Q: What surface of the target does this binder cover?

A: A mostly helical face of the histidine-containing phosphotransfer protein from Kalanchoe fedtschenkoi, with both hydrophobic and charged side chains. The binder, a 63-residue minibinder, lays two helices across it. All structures and binding effects here are computed, not measured.

Q: The target sequence is: MAALAQLQKQHSDFAAALFYDYQLNDQFVQLHIVQDATNPDFVVNFLTTYFKESERMLNEMHVALENPVVDYKIVRQLAHKLRGSSASVGAFRVTETCSAFRGLIDLQNLQGLKQCLYRAHYENKTLKKHLEVLFKLEKKIKEAGGTVPPLNSEPPRPDPAADQAQPDTGSGAASSSGNNAPSLGNAGQSSRT

The starting binder is: MSQEKKFQKMLKLIESLVKNAESSGEEPDDIKNSLDFIAKVLSDLFDLSDEQKKKIKEVLKKV

Backbone model:
Amino acid sequence: MAALAQLQKQHSDFAAALFYDYQLNDQFVQLHIVQDATNPDFVVNFLTTYFKESERMLNEMHVALENPVVDYKIVRQLAHKLRGSSASVGAFRVTETCSAFRGLIDLQNLQGLKQCLYRAHYENKTLKKHLEVLFKLEKKIKEAGGTVPPLNSEPPRPDPAADQAQPDTGSGAASSSGNNAPSLGNAGQSSRT
Amino acid sequence: MSQEKKFQKMLKLIESLVKNAESSGEEPDDIKNSLDFIAKVLSDLFDLSDEQKKKIKEVLKKV
Repeated sequence: MAALAQLQKQHSDFAAALFYDYQLNDQFVQLHIVQDATNPDFVVNFLTTYFKESERMLNEMHVALENPVVDYKIVRQLAHKLRGSSASVGAFRVTETCSAFRGLIDLQNLQGLKQCLYRAHYENKTLKKHLEVLFKLEKKIKEAGGTVPPLNSEPPRPDPAADQAQPDTGSGAASSSGNNAPSLGNAGQSSRT
Repeated sequence: MSQEKKFQKMLKLIESLVKNAESSGEEPDDIKNSLDFIAKVLSDLFDLSDEQKKKIKEVLKKV
């Protein structure tokens, strides 16, 4: 019983950190509306499709930007599609990075585009790794006979005395003791107060 | 849950995306692009009837 409650707290803290760090927004929570016992893997399958498509689009943009003659129309089309797909799954940082692409495409700023693509790739890969951790926690909770905690996308309400706290998503490393998850997720608080 | 209830939840997901995008001031083409992706994935993950696909397309046209 304590082990299940520990897993549930790890899941809640880890998900809260992803929302606090703006890696996810509310659209990710909305995906869960469709999921139920008759289709329990819907969100996992949706995100698997997203990462397959987003990784393909990022690779195609890389190839296009490395071509001696850059076809900015193709880059624009791919960035537009990636923005739409990332927005649909709540991948907030990827979506914002794609928005920055548009101005750089208009200017044909090749160096800026390469830097922006590197960032988009980084943000997408980081989200993928974090969602893999989140989904593994969900699997462990279900294997223990428990229920996955509900998601809360709302950031903590600012306290007048504690403004500008920077989230620290920490390493996320699993505790070696195996019975206490709060230190994992709670290492995300900023030291700045 | 019934197939019809599940389809209504898919429509609610689409409506949620539109509401959030409009309140964020997104351009209509960006909203349509996000909706096209959701509609594609929903069609791939579920065996939607031609009538259900038509209903999704009708919702997308109102954007």

Each step mutates the current lead, initially this binder. Does Lys9 to Gln with Leu45 to Arg help or hurt?

A: It is predicted to hurt badly. Position 9, in the first helix, keeps target Ile33 but loses Val34. Position 45, in the second, keeps target Asn45 but loses Phe42. Both give up hydrophobic contacts, so either could be responsible.

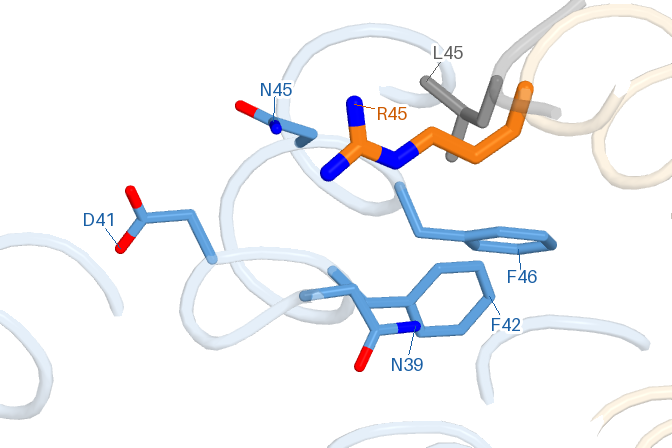
Leu45 to Arg is shown near target Phe42 and Asn45, with the old side chain gray, the new one orange and target residues blue. The close-ups each come from a single predicted structure, whose polar contacts are dashed; the text counts only contacts that most of the models share.

Q: Do Glu26 to Ile and Val41 to Met together make binding tighter?

A: No, predicted binding is much weaker. In the binder's loop, Ile26 touches target Arg83 but cannot keep glutamate's salt bridge. Met41 retains valine's partners, target Phe46 and Thr49, while nearby contacts disappear.

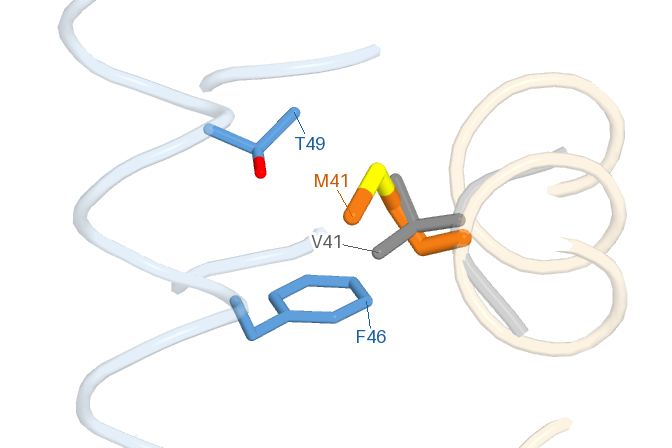
Val41 to Met is shown beside target Phe46 and Thr49.

Q: Is Ser16 to His with Phe37 to Tyr expected to enhance or reduce affinity?

A: To reduce it sharply. His16 lacks serine's hydrogen bond to target Gln30. Phe37 lies against target Phe46, Tyr50, Glu53 and Ser85, whereas tyrosine keeps only Ser85.

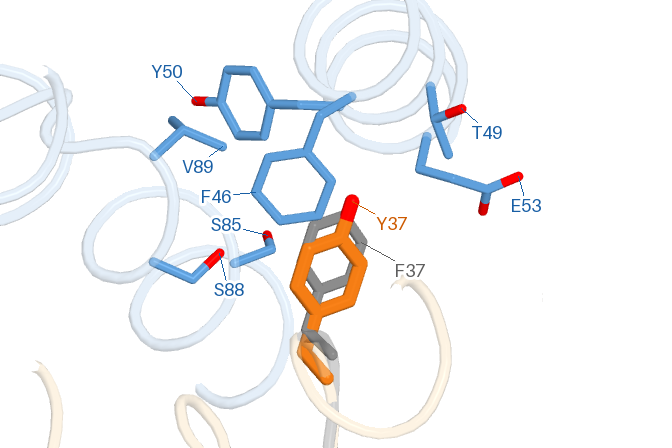
Phe37 to Tyr is shown among target Phe46, Tyr50, Glu53 and Ser85.

Q: Does Ile38 to Met help or hurt?

A: It is predicted to help, and this variant becomes the current lead. Both side chains reach from the second helix to target Phe46 and Ser88, so the contacts don't explain the gain. Flexible, unbranched methionine may simply fit better.

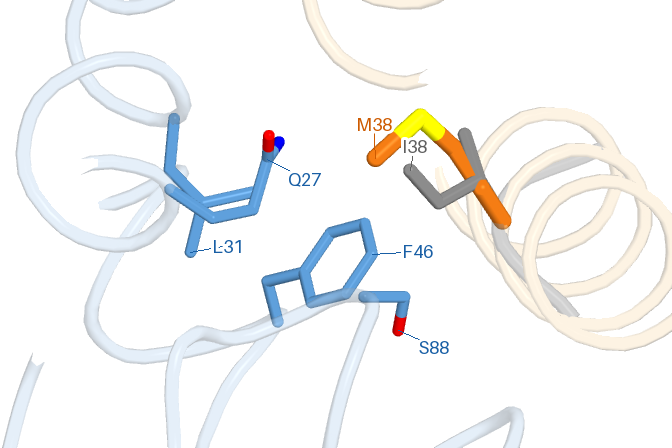
Ile38 to Met is shown near target Phe46 and Ser88.

Q: Does Lys19 to Arg bind more tightly than the current lead?

A: No, predicted binding is essentially unchanged, so Lys19 stays. Neither side chain makes lasting contact with the target, and the charge is the same.

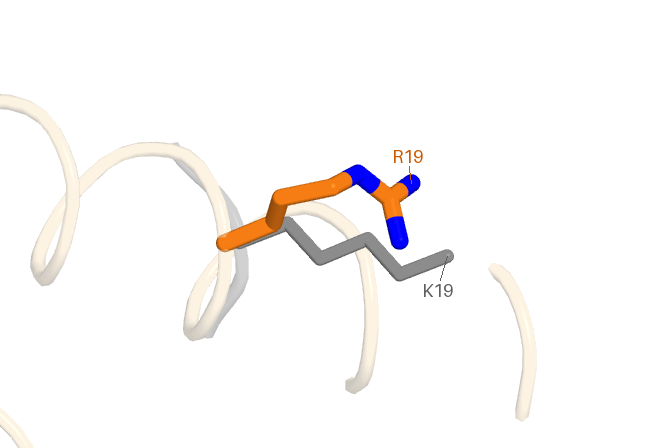
Lys19 to Arg is shown with no target residue close enough to draw.

Q: What is Glu26 to Val expected to do to affinity?

A: Reduce it. Valine only grazes target Arg83, and new hydrogen bonds from binder Asp30 and Asn33 to target His80 apparently cannot make up for the salt bridge. As with isoleucine, the negative charge is gone.

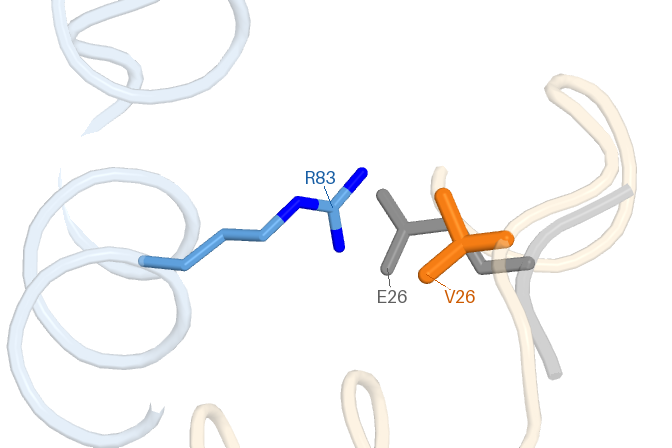
Glu26 to Val is shown beside target Arg83.

Q: Does Phe37 to Tyr help or hurt by itself?

A: The prediction is that it hurts. Tyrosine hydrogen-bonds to target Glu53 and touches Ser85 and Ser88, but leaves Phe46 and Tyr50. The aromatic packing seems worth more than the new bond.

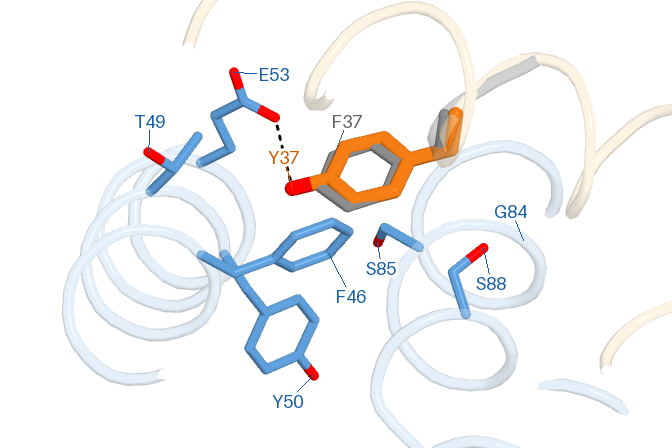
Phe37 to Tyr is shown near target Phe46, Tyr50 and Glu53, with the old binder overlaid on the new pose.

Q: Does Leu17 to Ala tighten binding?

A: No, modelled binding is weaker. Leucine rests on target Gln27 and Ser88, while alanine scarcely reaches Gln27, suggesting that this first-helix position needs bulk. Binder Asp30 also loses its salt bridge to target Arg83.

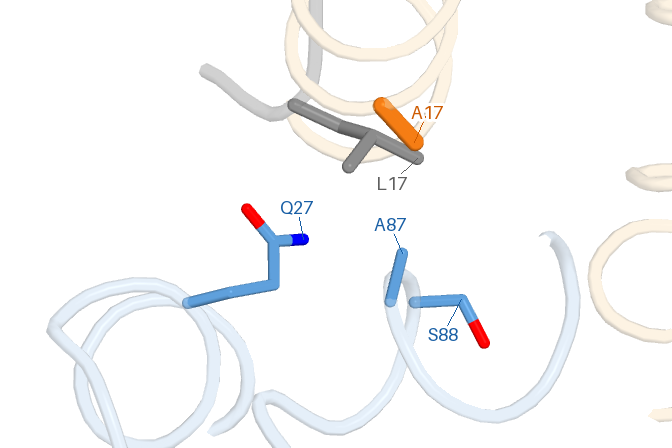
Leu17 to Ala is shown near target Gln27 and Ser88.

Q: Should Met10 to Leu with Asp30 to Gly enhance or reduce affinity?

A: A large reduction is expected. Leu10 keeps methionine's contact with target Val34, but Gly30 forfeits salt bridges to target Arg83 and Arg102. Glycine also tends to loosen helices, making it the likelier cause, though neither mutation appears alone.

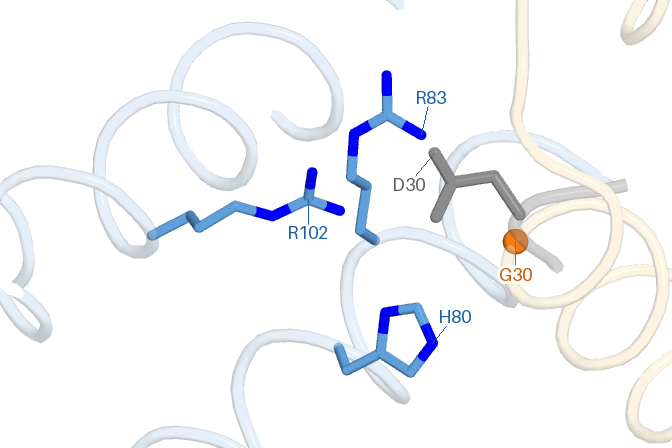
Asp30 to Gly is shown with target His80, Arg83 and Arg102.

Q: Does the binder's Phe46 to Trp help or hurt?

A: It hurts greatly in the prediction. Tryptophan keeps target Val34 and Phe42 but loses Asn39. Binder Lys6 also loses its hydrogen bond to target Thr38, and binder Met10 leaves target Val34. The larger ring may crowd this end of the interface.

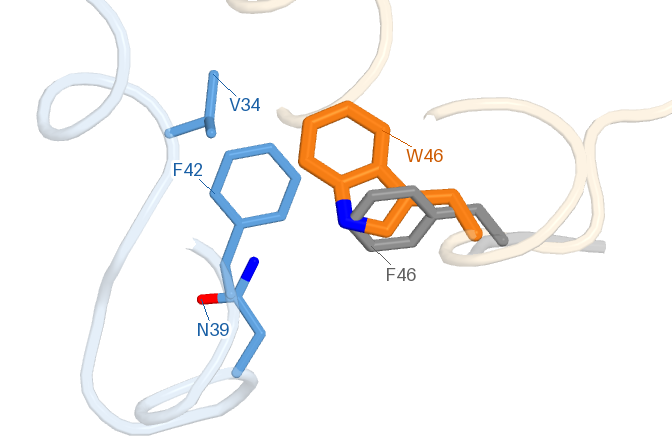
Phe46 to Trp is shown among target Val34, Asn39 and Phe42.

Q: Is binding tighter with Leu13 to Gln and Val41 to Ala?

A: No, it is predicted to be weaker. Gln13 hydrogen-bonds to target Gln27 and the Gln30 backbone but gives up leucine's packing on Leu31 and Val34. Ala41 keeps target Phe46 but loses Thr49, and the binder shifts. Lost hydrophobic contact at either position could matter.

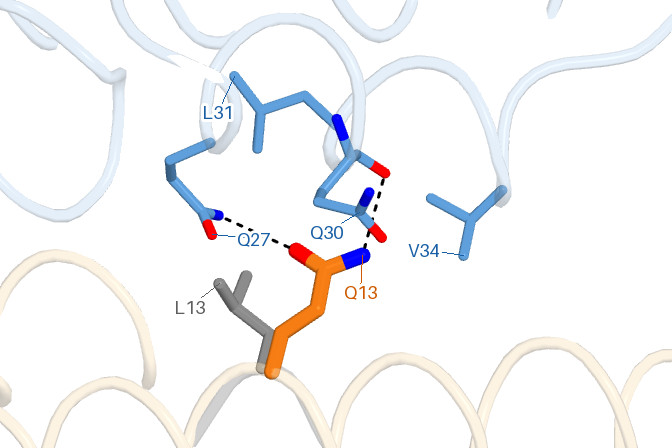
Leu13 to Gln is shown near target Gln27, Gln30, Leu31 and Val34, with the old binder overlaid on the new pose.

Q: What is expected of affinity with Phe37 to Tyr and Phe46 to Pro?

A: A steep fall. Tyr37 again leaves the target's aromatic rings for Ser85 and Ser88. Pro46 holds none of phenylalanine's contacts with target Val34, Asn39 and Phe42, and may distort its helix. The binder's position changes too.

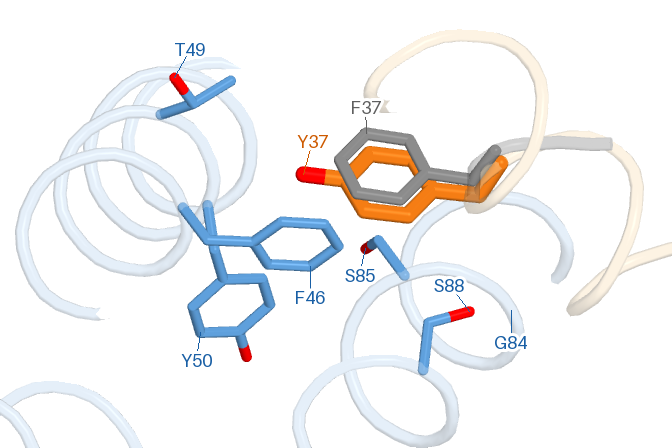
Phe37 to Tyr is shown near target Phe46, Ser85 and Ser88, with the old binder overlaid on the new pose.

Q: Does Leu17 to His with Phe37 to Gln help or hurt?

A: Neither, by the prediction, so the current lead stands. His17 loses target Ser88 but adds a hydrogen bond to Gln27. Gln37 trades aromatic packing for contact with target Gly84 and a hydrogen bond to Ser85. The new bonds may offset the losses, but the two effects cannot be separated.

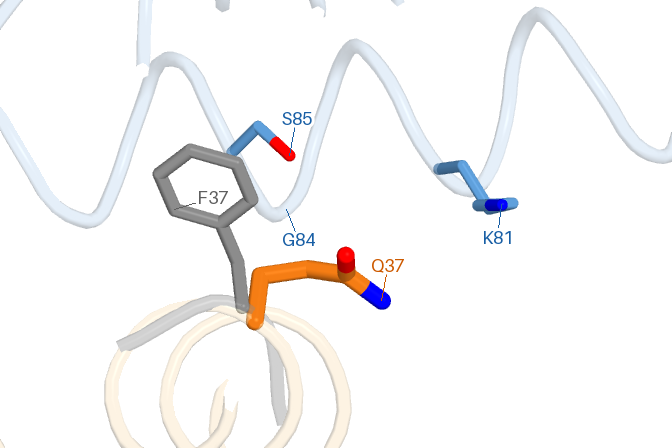
Phe37 to Gln is shown near target Gly84 and Ser85, with the old binder overlaid on the new pose.

Q: Does Ser34 to Glu make the binder hold more tightly?

A: No, computed binding is far weaker. Serine sits against target Gly84 and hydrogen-bonds to its backbone. Glutamate swaps that bond for a salt bridge to target Arg83, but the binder moves and loses first-helix contacts. There is probably little room here.

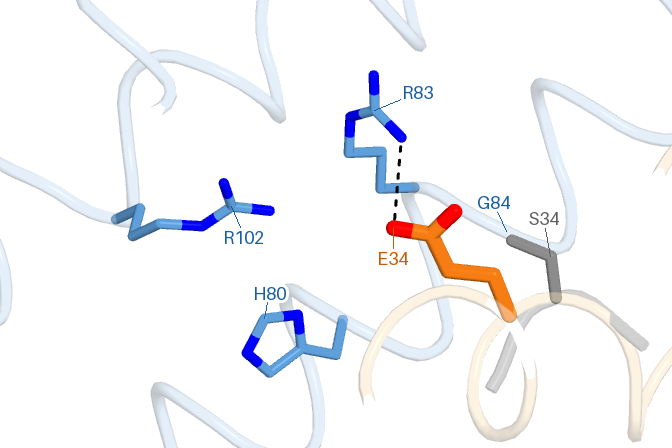
Ser34 to Glu is shown near target Arg83 and Gly84, with the old binder overlaid on the new pose.

Q: Is Leu13 to Ile expected to enhance or reduce affinity?

A: To reduce it greatly. Both touch target Gln30, Leu31 and Val34, so the contacts offer no explanation. Isoleucine branches closer to the backbone and may suit the helix or the site less well.

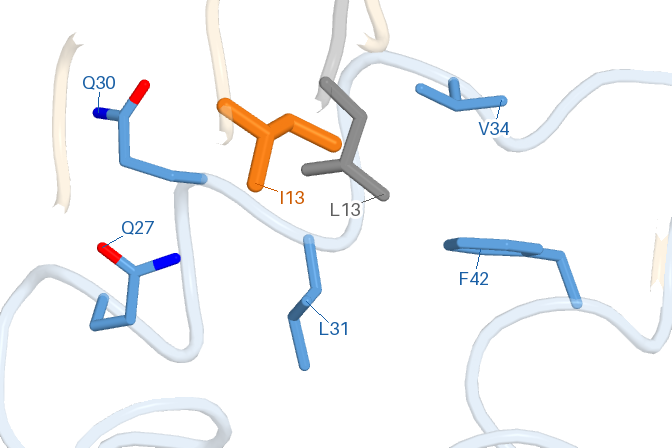
Leu13 to Ile is shown among target Gln30, Leu31 and Val34.

Q: Does Phe37 to Met help or hurt?

A: It is predicted to hurt badly. No reliable bound arrangement emerges, so what replaces the ring's contacts with target Phe46, Tyr50, Glu53 and Ser85 is unknown. Hydrophobicity alone seems insufficient.

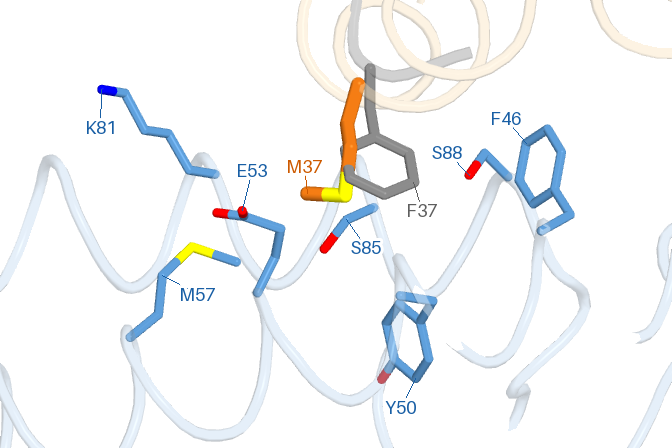
Phe37 to Met is shown near target Phe46 and Tyr50, with the variant overlaid on the earlier design's pose.

Q: Do Leu17 to Phe and Val41 to Thr give tighter binding?

A: Yes, predicted binding is tighter, and both join Met38 in the current lead. Phe17 keeps target Gln27 and exchanges Ser88 for Ala87, consistent with a preference for bulk. Thr41, shaped like valine, retains target Phe46 and Thr49. Binder Lys12 also gains contact with target Ile33. Neither mutation can be credited alone.

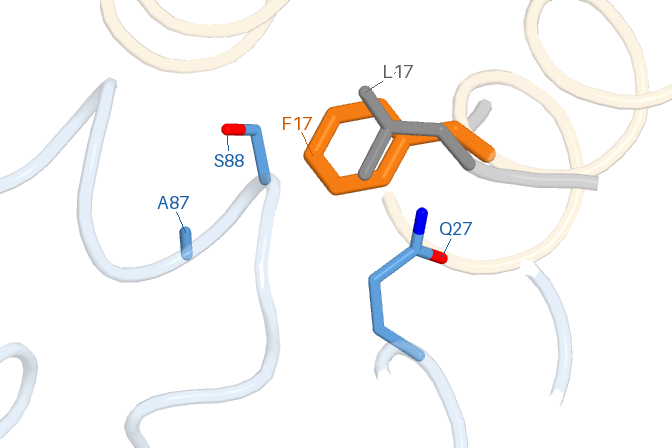
Leu17 to Phe is shown near target Gln27, Ala87 and Ser88.

Q: Is Lys12 to Leu expected to raise or lower affinity?

A: Neither, so Lys12 stays. Lysine leans on target Ile33 and leucine only brushes it, suggesting that this contact adds little.

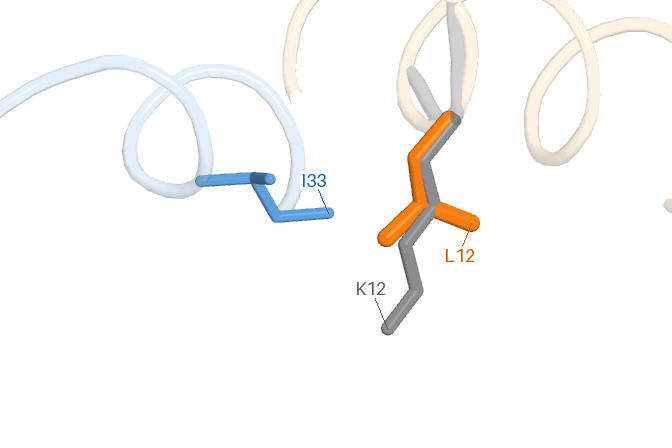
Lys12 to Leu is shown beside target Ile33.

Q: Which design comes out best?

A: The one combining Ile38 to Met, Leu17 to Phe and Val41 to Thr. It is predicted to bind far better than the starting binder, with a confidently modelled interface.

Its sequence is: MSQEKKFQKMLKLIESFVKNAESSGEEPDDIKNSLDFMAKTLSDLFDLSDEQKKKIKEVLKKV

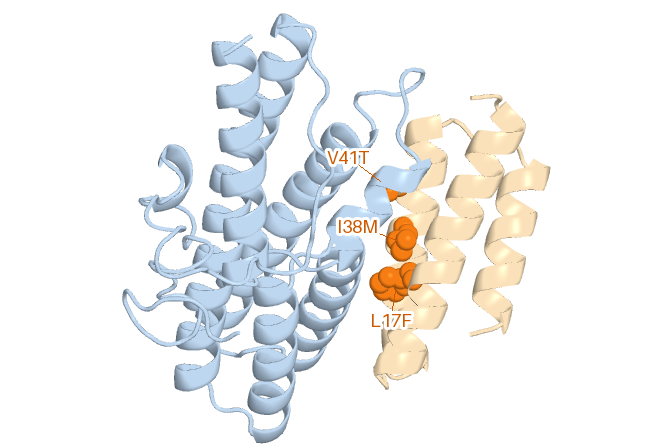
The final complex shows the target in pale blue, the binder in pale orange, and Phe17, Met38 and Thr41 as orange spheres.

Q: What does this target want from a binder?

A: The predictions favor a hydrophobic center: Leu13 against target Leu31 and Val34, Phe37 against target Phe46 and Tyr50, Met38 by target Ser88, and binder Leu45 and Phe46 over target Phe42. They favor a bulky residue at 17 and a compact one at 41, best as Phe17 with Thr41. Binder Glu26 and Asp30 supply negative charge opposite target Arg83 and Arg102, and small Ser34 fits against the backbone of target Gly84.

They disfavor removing those charges, enlarging 34 or 46, and shrinking 17. Even close relatives, such as Ile13 or Tyr37, fare worse, and a new hydrogen bond or salt bridge need not repay lost packing.